# Substitutions in a minibinder against a Campylobacterales chemotaxis protein

The target was a chemotaxis protein from Campylobacterales.

Target sequence: MAIDNSSYDSLENTYVKIQEFFDKNQLKAEHSAMIVKHEELAELLESFDVEALEEQSKDINALHKQLDEIKEVSEKIVENLNDVGDSVSSATKVASGLDEVFLKITKIIV

Starting binder sequence: HELREYRRARLMRMAAALIAILEDAGDEDSEDVREALKEAKELLAALESDDGDDEEFREKIKEVWRKFFN

The two are predicted to dock like this:
């Protein structure tokens, strides 16, 4: 019952912060990758289940480390949004960060 | 439950964003812009109907985004 969902909570926060960025800015062609990957993050959140991952894990310590890495990447995405504001580079950094999240998730999900 | 309803809303926002970008980009004589705009509007209408498969709509909207922005 006491499952640590901090990685899920961090990803959900990242999702919300990116949405706030979209709400504050006029969306342009340069936001294309971020817009698509933001929807892919939503789909990940719909299926992200730490309890199921722990039940199926053959190495719980490795799983926890992987989940911590995902949490760190997602927090960095939010920092990039805050630090750069509405510049073009924010969209590129966010898209790259989301790709890193998706890659790390692939390594967890066999 | 809320995630499923939220999914359609998200996809509708993506389609609306695409329409807004295409209308703002200046489609004066571009056949490609007119075609992409038509596809985006048809997809938005399909999403509004609450019929069909969300995964199919998602893949179609991603295809329209890729087609316009390469």
């Amino acid at each position: 019952m006491a499952i640590d969902n901090s990685s899920y909570d961090s990803l959900e926060n990242t999702y919300v912060k990116i949405q706030e960025f979209f709400d504050k800015n006029q969306l342009k062609a340069e936001h294309s990758a971020m817009i698509v990957k933001h929807e892919e993050l939503a789909e990940l959140l719909e299926s992200f289940d730490v309890e199921a991952l722990e039940e199926q894990s053959k190495d719980i310590n490795a799983l926890h480390k992987q989940l911590d890495e995902i949490k760190e990447v997602s927090e960095k995405i939010v920092e990039n949004l805050n630090d750069v504001g509405d510049s073009v580079s924010s969209a590129t950094k966010v898209a790259s960060g989301l790709d890193e999240v998706f890659l790390k998730i692939t390594k967890i999900i066999v | 439950h809320e995630l499923r309803e939220y999914r359609r809303a998200r996809l509708m926002r993506m389609a609306a964003a695409l329409i807004a970008i295409l209308e703002d980009a200046g489609d004066e004589d571009s056949e490609d812009v007119r075609e992409a705009l038509k596809e985006a509007k048809e997809l938005l209408a399909a999403l509004e109907s609450d019929d069909g498969d969300d995964e199919e709509f998602r893949e179609k909207i991603k295809e329209v985004w890729r087609k316009f922005f390469n």

All structures and binding outcomes were predictions drawn from modeled interfaces, not measurements.

## 1. Arginine 7 to tyrosine

The predicted effect of changing arginine 7 to tyrosine was a large reduction in target engagement. Arg7, in binder helix 1, had formed a salt bridge with target Glu46. Losing that charge pair may have contributed, but the variant could not be placed reliably on the target, so its contacts were unknown. The starting design remained the parent sequence.

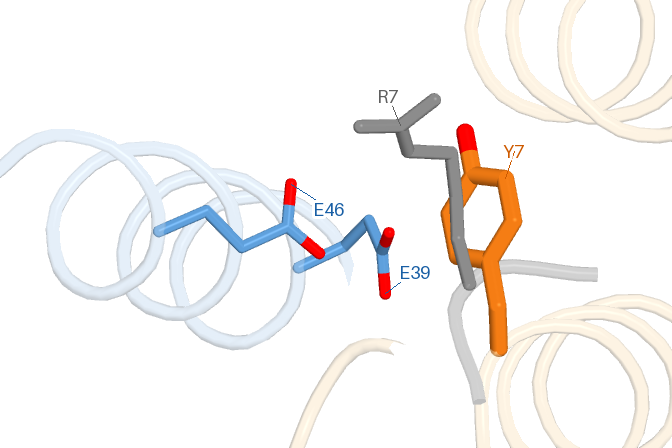
Arginine 7 (gray, old side chain) to tyrosine (orange, new side chain), with target Glu39 and Glu46 in blue. In every panel, a dashed line is a polar contact in that particular model; some don't hold up in repeat predictions, and the text doesn't count them.

## 2. Tyrosine 6 to phenylalanine

The tyrosine 6 to phenylalanine variant behaved in the model as a binder equivalent to the parent sequence. Neither ring at this helix 1 position made a consistent target contact, which probably explained why the hydroxyl was dispensable. Tyr6 was kept.

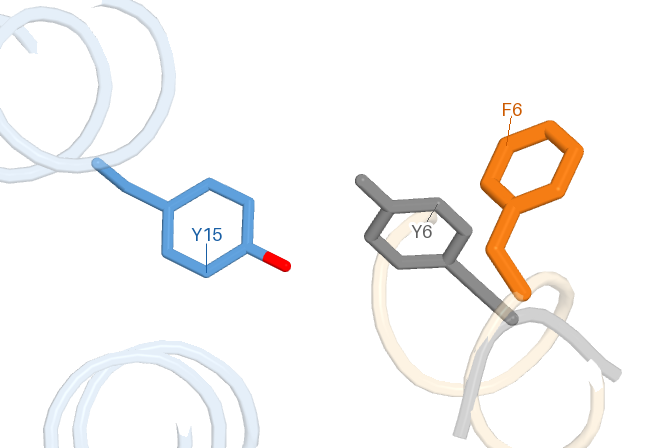
Tyrosine 6 to phenylalanine, shown with target Tyr15.

## 3. Arginine 13 to histidine

Once arginine 13 was changed to histidine, the binder was expected to grip about as tightly as before. Arg13, in helix 1, had only grazed target Tyr15 and Gln19. His13 made no lasting contact, and binder Arg10 no longer rested against target Tyr15. These contacts appeared to matter little, and the substitution was not adopted.

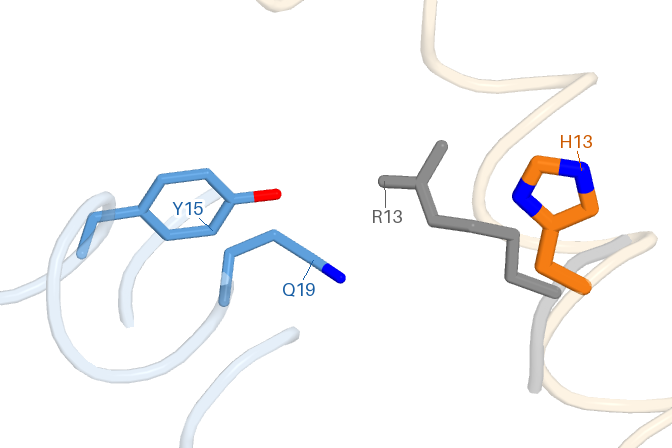
Arginine 13 to histidine, shown with target Tyr15 and Gln19.

## 4. Leucine 3 to tryptophan and alanine 17 to isoleucine

After leucine 3 was changed to tryptophan and alanine 17 to isoleucine, both in helix 1, the binder was predicted to bind more tightly. Leu3 had scarcely reached target Glu46, whereas Trp3 hydrogen-bonded to target Tyr8 and lay against Glu12, Tyr15, Ala42, Leu45 and Glu46. Ile17 turned a marginal contact with target Leu27 into hydrophobic packing, and binder Arg13 gained a salt bridge to target Asp23.

Both larger side chains plausibly buried more surface, although their contributions could not be separated. This variant became the parent sequence.

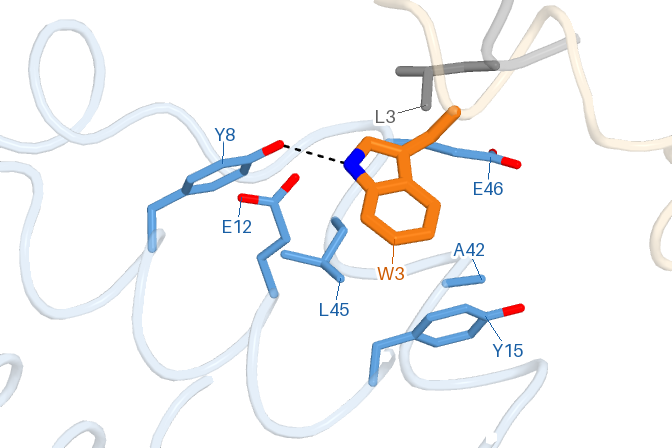
Leucine 3 to tryptophan, shown with target Tyr8, Glu12, Tyr15, Ala42, Leu45 and Glu46.

## 5. Leucine 11 to phenylalanine and arginine 58 to glutamine

Changing leucine 11 to phenylalanine and arginine 58 to glutamine produced weaker predicted binding. In helix 1, Phe11 leaned on target Glu39 as leucine had. In helix 3, Arg58 had formed salt bridges with target Glu39, Glu43 and Glu46, whereas Gln58 touched and hydrogen-bonded to Glu43 alone. Binder Asp24 gained a hydrogen bond to target Gln26. Reduced coverage of the acidic patch was a possible cause, but neither substitution was tested alone, and both were discarded.

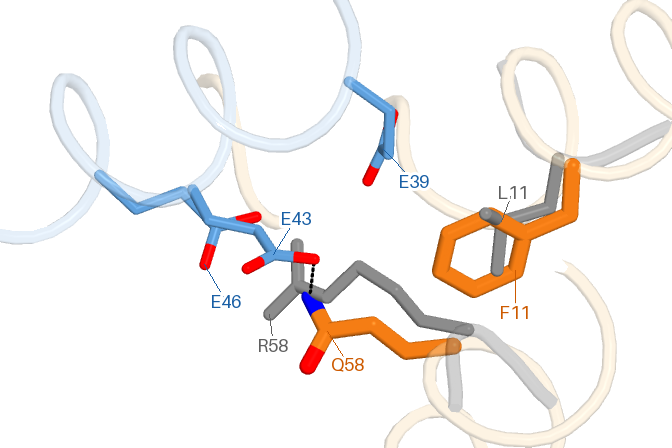
Arginine 58 to glutamine and leucine 11 to phenylalanine, shown with target Glu39, Glu43 and Glu46.

## 6. Isoleucine 21 to valine and arginine 58 to histidine

Computed affinity following the substitutions isoleucine 21 to valine and arginine 58 to histidine turned out lower. The shorter Val21, in helix 1, still met target Lys28 and Ala29 but lost Leu27. His58 lay against target Glu39 and Glu43, with hydrogen bonds replacing salt bridges. Target Glu46 lost its pairing with binder Arg58 and Arg10 but gained Arg4, while binder Leu11 left target Glu39. Either substitution could have been responsible, and neither was kept.

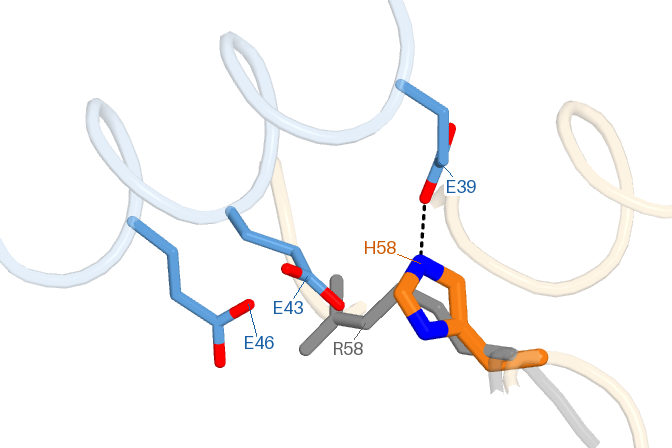
Arginine 58 to histidine, shown with target Glu39, Glu43 and Glu46.

## 7. Tryptophan 65 to phenylalanine

The modeled effect of changing tryptophan 65 to phenylalanine was improved target engagement. Both rings, projecting from helix 3, sat against target Ser32, Ile35 and Val36, so the contacts alone did not explain the gain. The smaller ring may have fitted this largely nonpolar patch more comfortably. Phe65 entered the parent sequence.

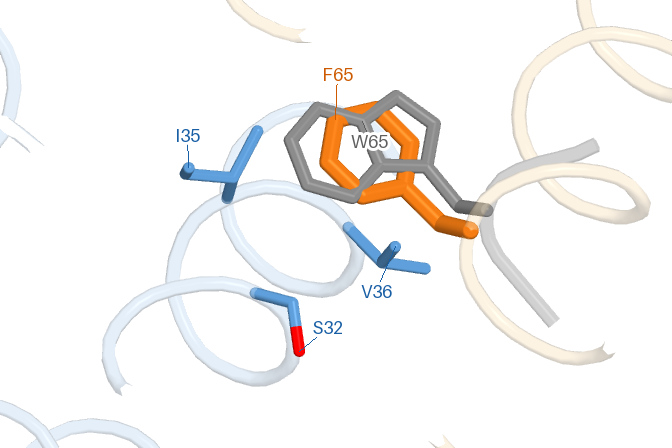
Tryptophan 65 to phenylalanine, shown with target Ser32, Ile35 and Val36.

## 8. Tryptophan 3 to proline

The tryptophan 3 to proline variant behaved as a severely compromised binder in the prediction. Pro3 retained neither the hydrogen bond to target Tyr8 nor the broad packing of the indole ring, and binder Arg4 lost contact with target Glu46. This suggested that Trp3 was an anchor, although proline may also have disturbed the start of helix 1. Trp3 was retained.

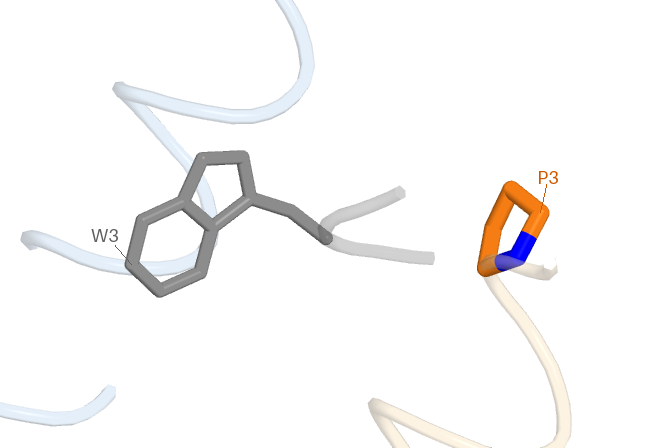
Tryptophan 3 to proline, with the previous binder superimposed on the new pose.

## 9. Isoleucine 17 to leucine

With isoleucine 17 changed to leucine, the binder was expected to hold the target about as firmly as the parent sequence did. Leu17 preserved the contact with target Leu27 and also reached Ile35. The site seemed to accept either branching pattern in a hydrophobic side chain of this size. Ile17 stayed.

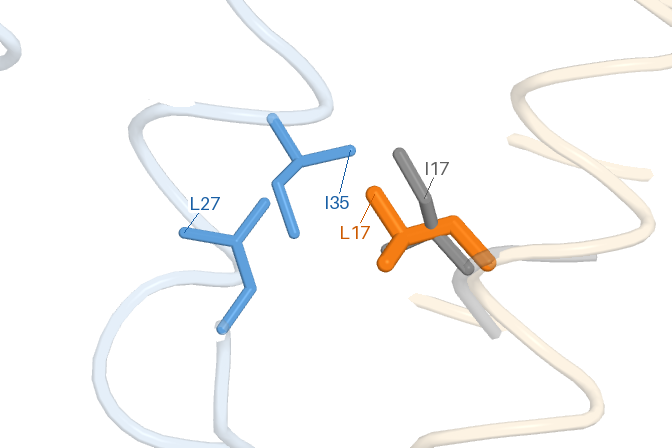
Isoleucine 17 to leucine, shown with target Leu27 and Ile35.

## 10. Arginine 4 to lysine

After arginine 4 was changed to lysine, the binder was predicted to bind much as before. Both side chains extended from helix 1 to lie against target Glu46, consistent with one long, positively charged residue standing in for another. The parent sequence kept Arg4.

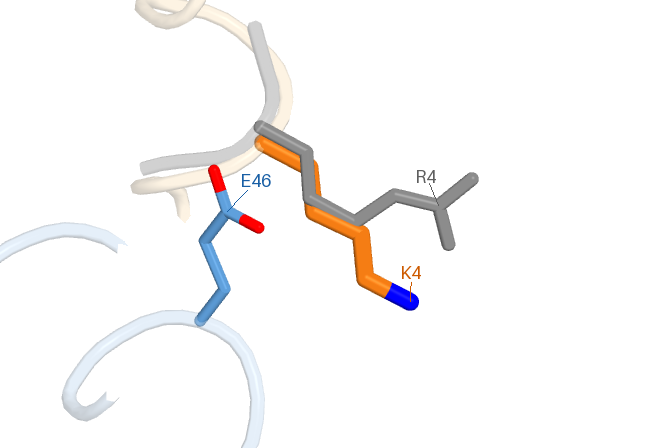
Arginine 4 to lysine, shown with target Glu46.

## 11. Glutamate 59 to lysine

Changing glutamate 59 to lysine left predicted binding essentially unaltered. Glu59, in helix 3, had placed a negative charge near target Glu43. Lys59 removed that apposition but found no stable partner, while binder His1 gained contact with target Tyr8. Any repulsion had probably been mild, and the substitution was not carried forward.

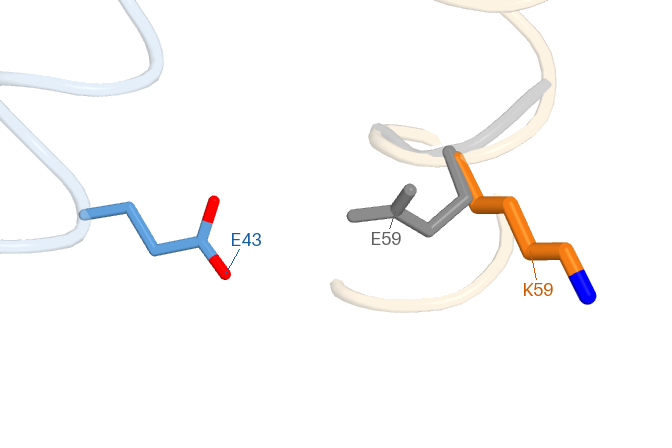
Glutamate 59 to lysine, shown with target Glu43.

## 12. Isoleucine 21 to methionine and phenylalanine 65 to leucine

Modeled affinity following the substitutions isoleucine 21 to methionine and phenylalanine 65 to leucine was far lower. Met21 kept target Leu27 and Lys28 but exchanged Ala29 for Ile35. Leu65 kept target Val36 but lost Ser32 and Ile35. Binder Leu11, Met14 and Phe69 also parted from target Glu39, Val36 and Ser32, respectively. An aromatic ring at position 65 may have helped seat both helices, although a cost from methionine could not be excluded. Both substitutions were discarded.

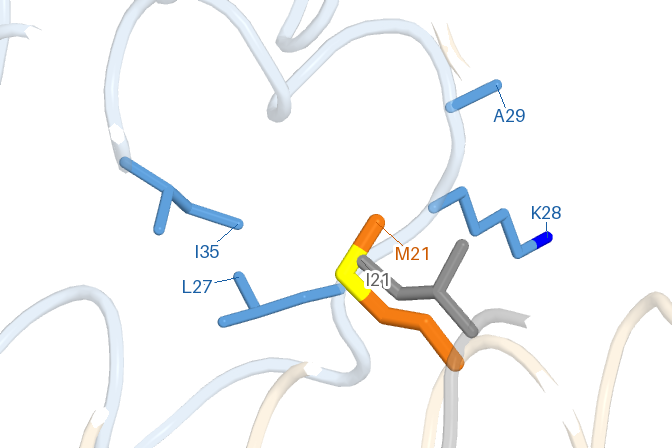
Isoleucine 21 to methionine, shown with target Leu27, Lys28, Ala29 and Ile35.

## 13. Methionine 14 to arginine

The computed effect of changing methionine 14 to arginine was reduced target engagement. Met14, in helix 1, had nestled against target Ile35, Val36 and Glu39. Arg14 instead hydrogen-bonded to target Tyr15 and His38 and formed a salt bridge with Glu39. Binder Arg10 gained packing against target Glu39, while binder Trp3 lost target Ala42. The new polar bonds apparently did not repay the lost hydrophobic contact, and Met14 was kept.

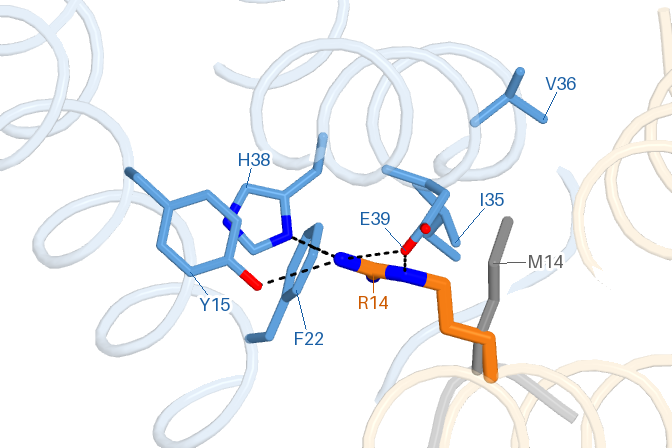
Methionine 14 to arginine, shown with target Tyr15, Phe22, Ile35, Val36, His38 and Glu39.

## 14. Arginine 10 to glycine

The arginine 10 to glycine variant behaved in the model as a much poorer binder. Arg10 had contacted target Tyr15 and Ala42 and formed salt bridges with Glu39 and Glu46, none of which glycine maintained. Binder Arg7 took up target Glu39 and Ala42, and binder His1 hydrogen-bonded to target Glu12, but binder Arg4 and Arg58 both lost target Glu46. Besides removing a well-connected side chain, glycine may have destabilized helix 1. Arg10 was retained.

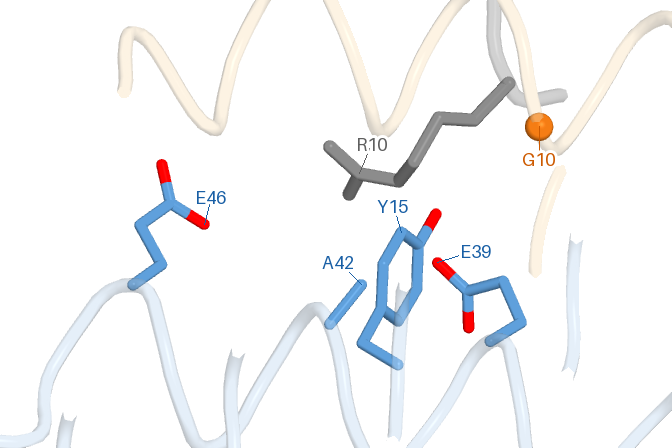
Arginine 10 to glycine, shown with target Tyr15, Glu39, Ala42 and Glu46.

## 15. Arginine 58 to phenylalanine

Once arginine 58 was changed to phenylalanine, the binder was expected to grip more tightly than the parent sequence. Salt bridges to target Glu39, Glu43 and Glu46 gave way to a ring lying across Glu39, Glu40 and Glu43. Binder His1 gained a hydrogen bond to target Glu12, and binder Arg10 gained packing against target Glu39 while losing its bridge to Glu46. Target Glu43 lost its salt bridge with binder Lys62, but also its proximity to the like-charged binder Glu59.

Glutamate has nonpolar methylene groups beneath its charge, and covering these with a large hydrophobic ring may have been worth more than exposed ion pairs. This variant became the parent sequence.

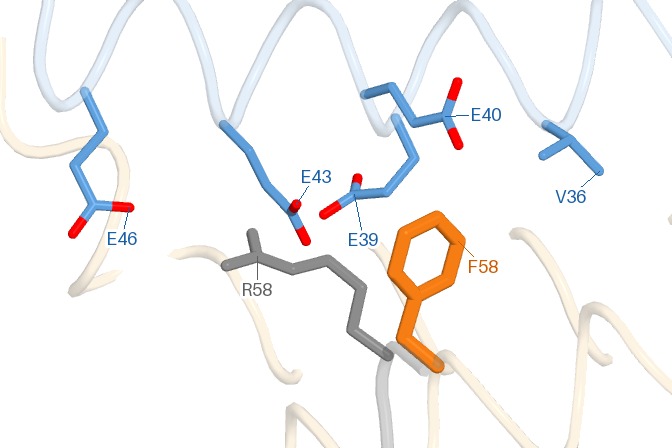
Arginine 58 to phenylalanine, shown with target Val36, Glu39, Glu40, Glu43 and Glu46.

## 16. Histidine 1 to tyrosine and phenylalanine 58 to aspartate

After histidine 1 was changed to tyrosine and phenylalanine 58 to aspartate, the binder was predicted to bind more loosely. In the N-terminal loop, Tyr1 lost the hydrogen bond to target Glu12 and merely brushed that residue and Tyr8. Asp58 replaced ring packing with a negative charge beside target Glu39 and Glu43, and binder Arg10 and Leu11 no longer pressed against target Glu39. Repulsion was a plausible cause, though it was not isolated from the change at position 1. Neither substitution was kept.

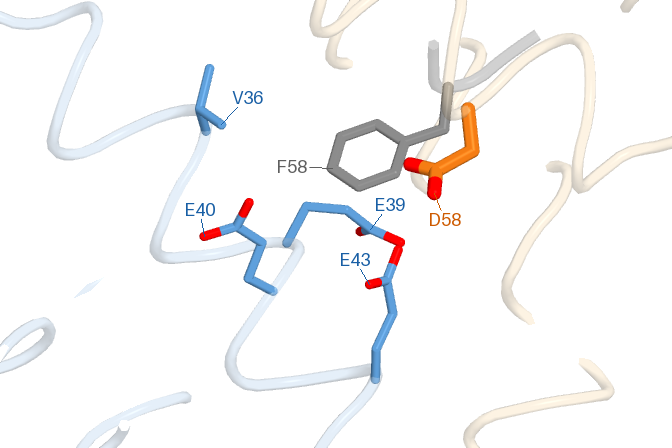
Phenylalanine 58 to aspartate, shown with target Val36, Glu39, Glu40 and Glu43.

## 17. Tryptophan 3 to proline alongside Phe58

Changing tryptophan 3 to proline in the parent sequence that now carried Phe58 produced weaker predicted binding. Pro3 again lost all of tryptophan's contacts, and binder His1 lost its hydrogen bond to target Glu12. Binder Arg4 gained a salt bridge to target Glu12 and contact with Tyr15, while binder Arg7 switched from target Glu46 to Glu43. These rearrangements may have softened the loss relative to variant 8. Trp3 was retained.

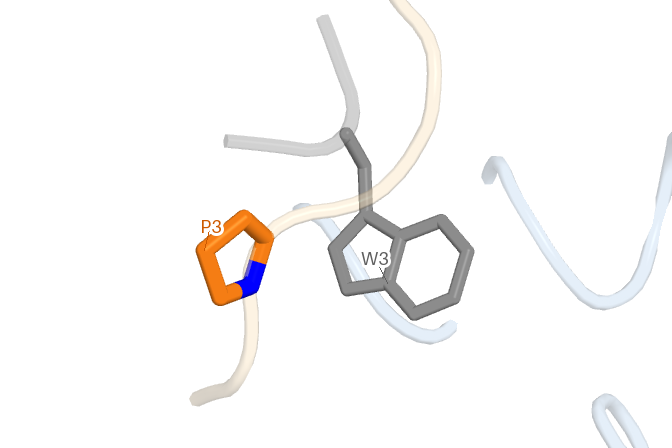
Tryptophan 3 to proline, with the preceding binder overlaid on the new pose.

## Final design and target preferences

The best design was variant 15, which combined leucine 3 to tryptophan, alanine 17 to isoleucine, arginine 58 to phenylalanine and tryptophan 65 to phenylalanine. Its interface was modeled with confidence, and its predicted binding was far better than that of the starting design.

Final binder sequence: HEWREYRRARLMRMAAILIAILEDAGDEDSEDVREALKEAKELLAALESDDGDDEEFFEKIKEVFRKFFN

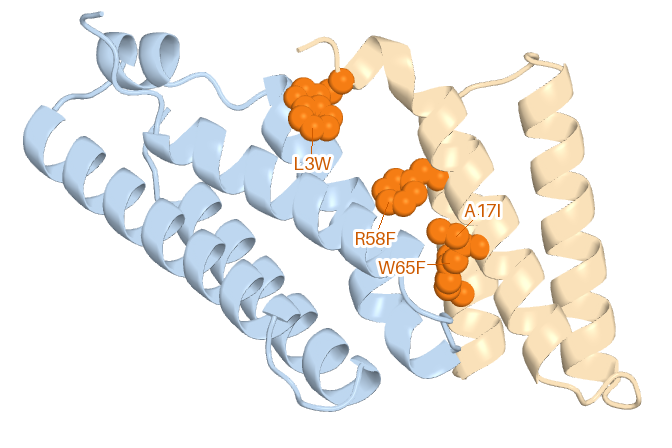
The final complex, with the target in pale blue, the binder in pale orange and side chains differing from the start as orange spheres.

In binder helix 1, the predictions favored tryptophan at position 3, hydrogen-bonding to target Tyr8 and covering the surface around Tyr15 and Leu45. They favored arginine at positions 7 and 10, facing target Glu46 and Glu39, followed by hydrophobic side chains: methionine at 14 against target Ile35, and isoleucine or leucine at 17 with isoleucine at 21 against target Leu27. In helix 3, they favored phenylalanine at 58 across the target's glutamates and at 65 against target Ser32, Ile35 and Val36. Binder Lys62 and Phe69 also made contacts but were never varied, and the substitutions tried at positions 4, 6, 13 and 59 made little difference.

The predictions disfavored proline at binder position 3, tyrosine at 7, glycine at 10 and arginine at 14. Paired substitutions argued less certainly against glutamine, histidine or aspartate at 58, valine or methionine at 21, and leucine at 65. Although the target surface was acidic, added positive charge brought no predicted gain, and the favored binder combined selected salt bridges with broad aromatic and aliphatic packing.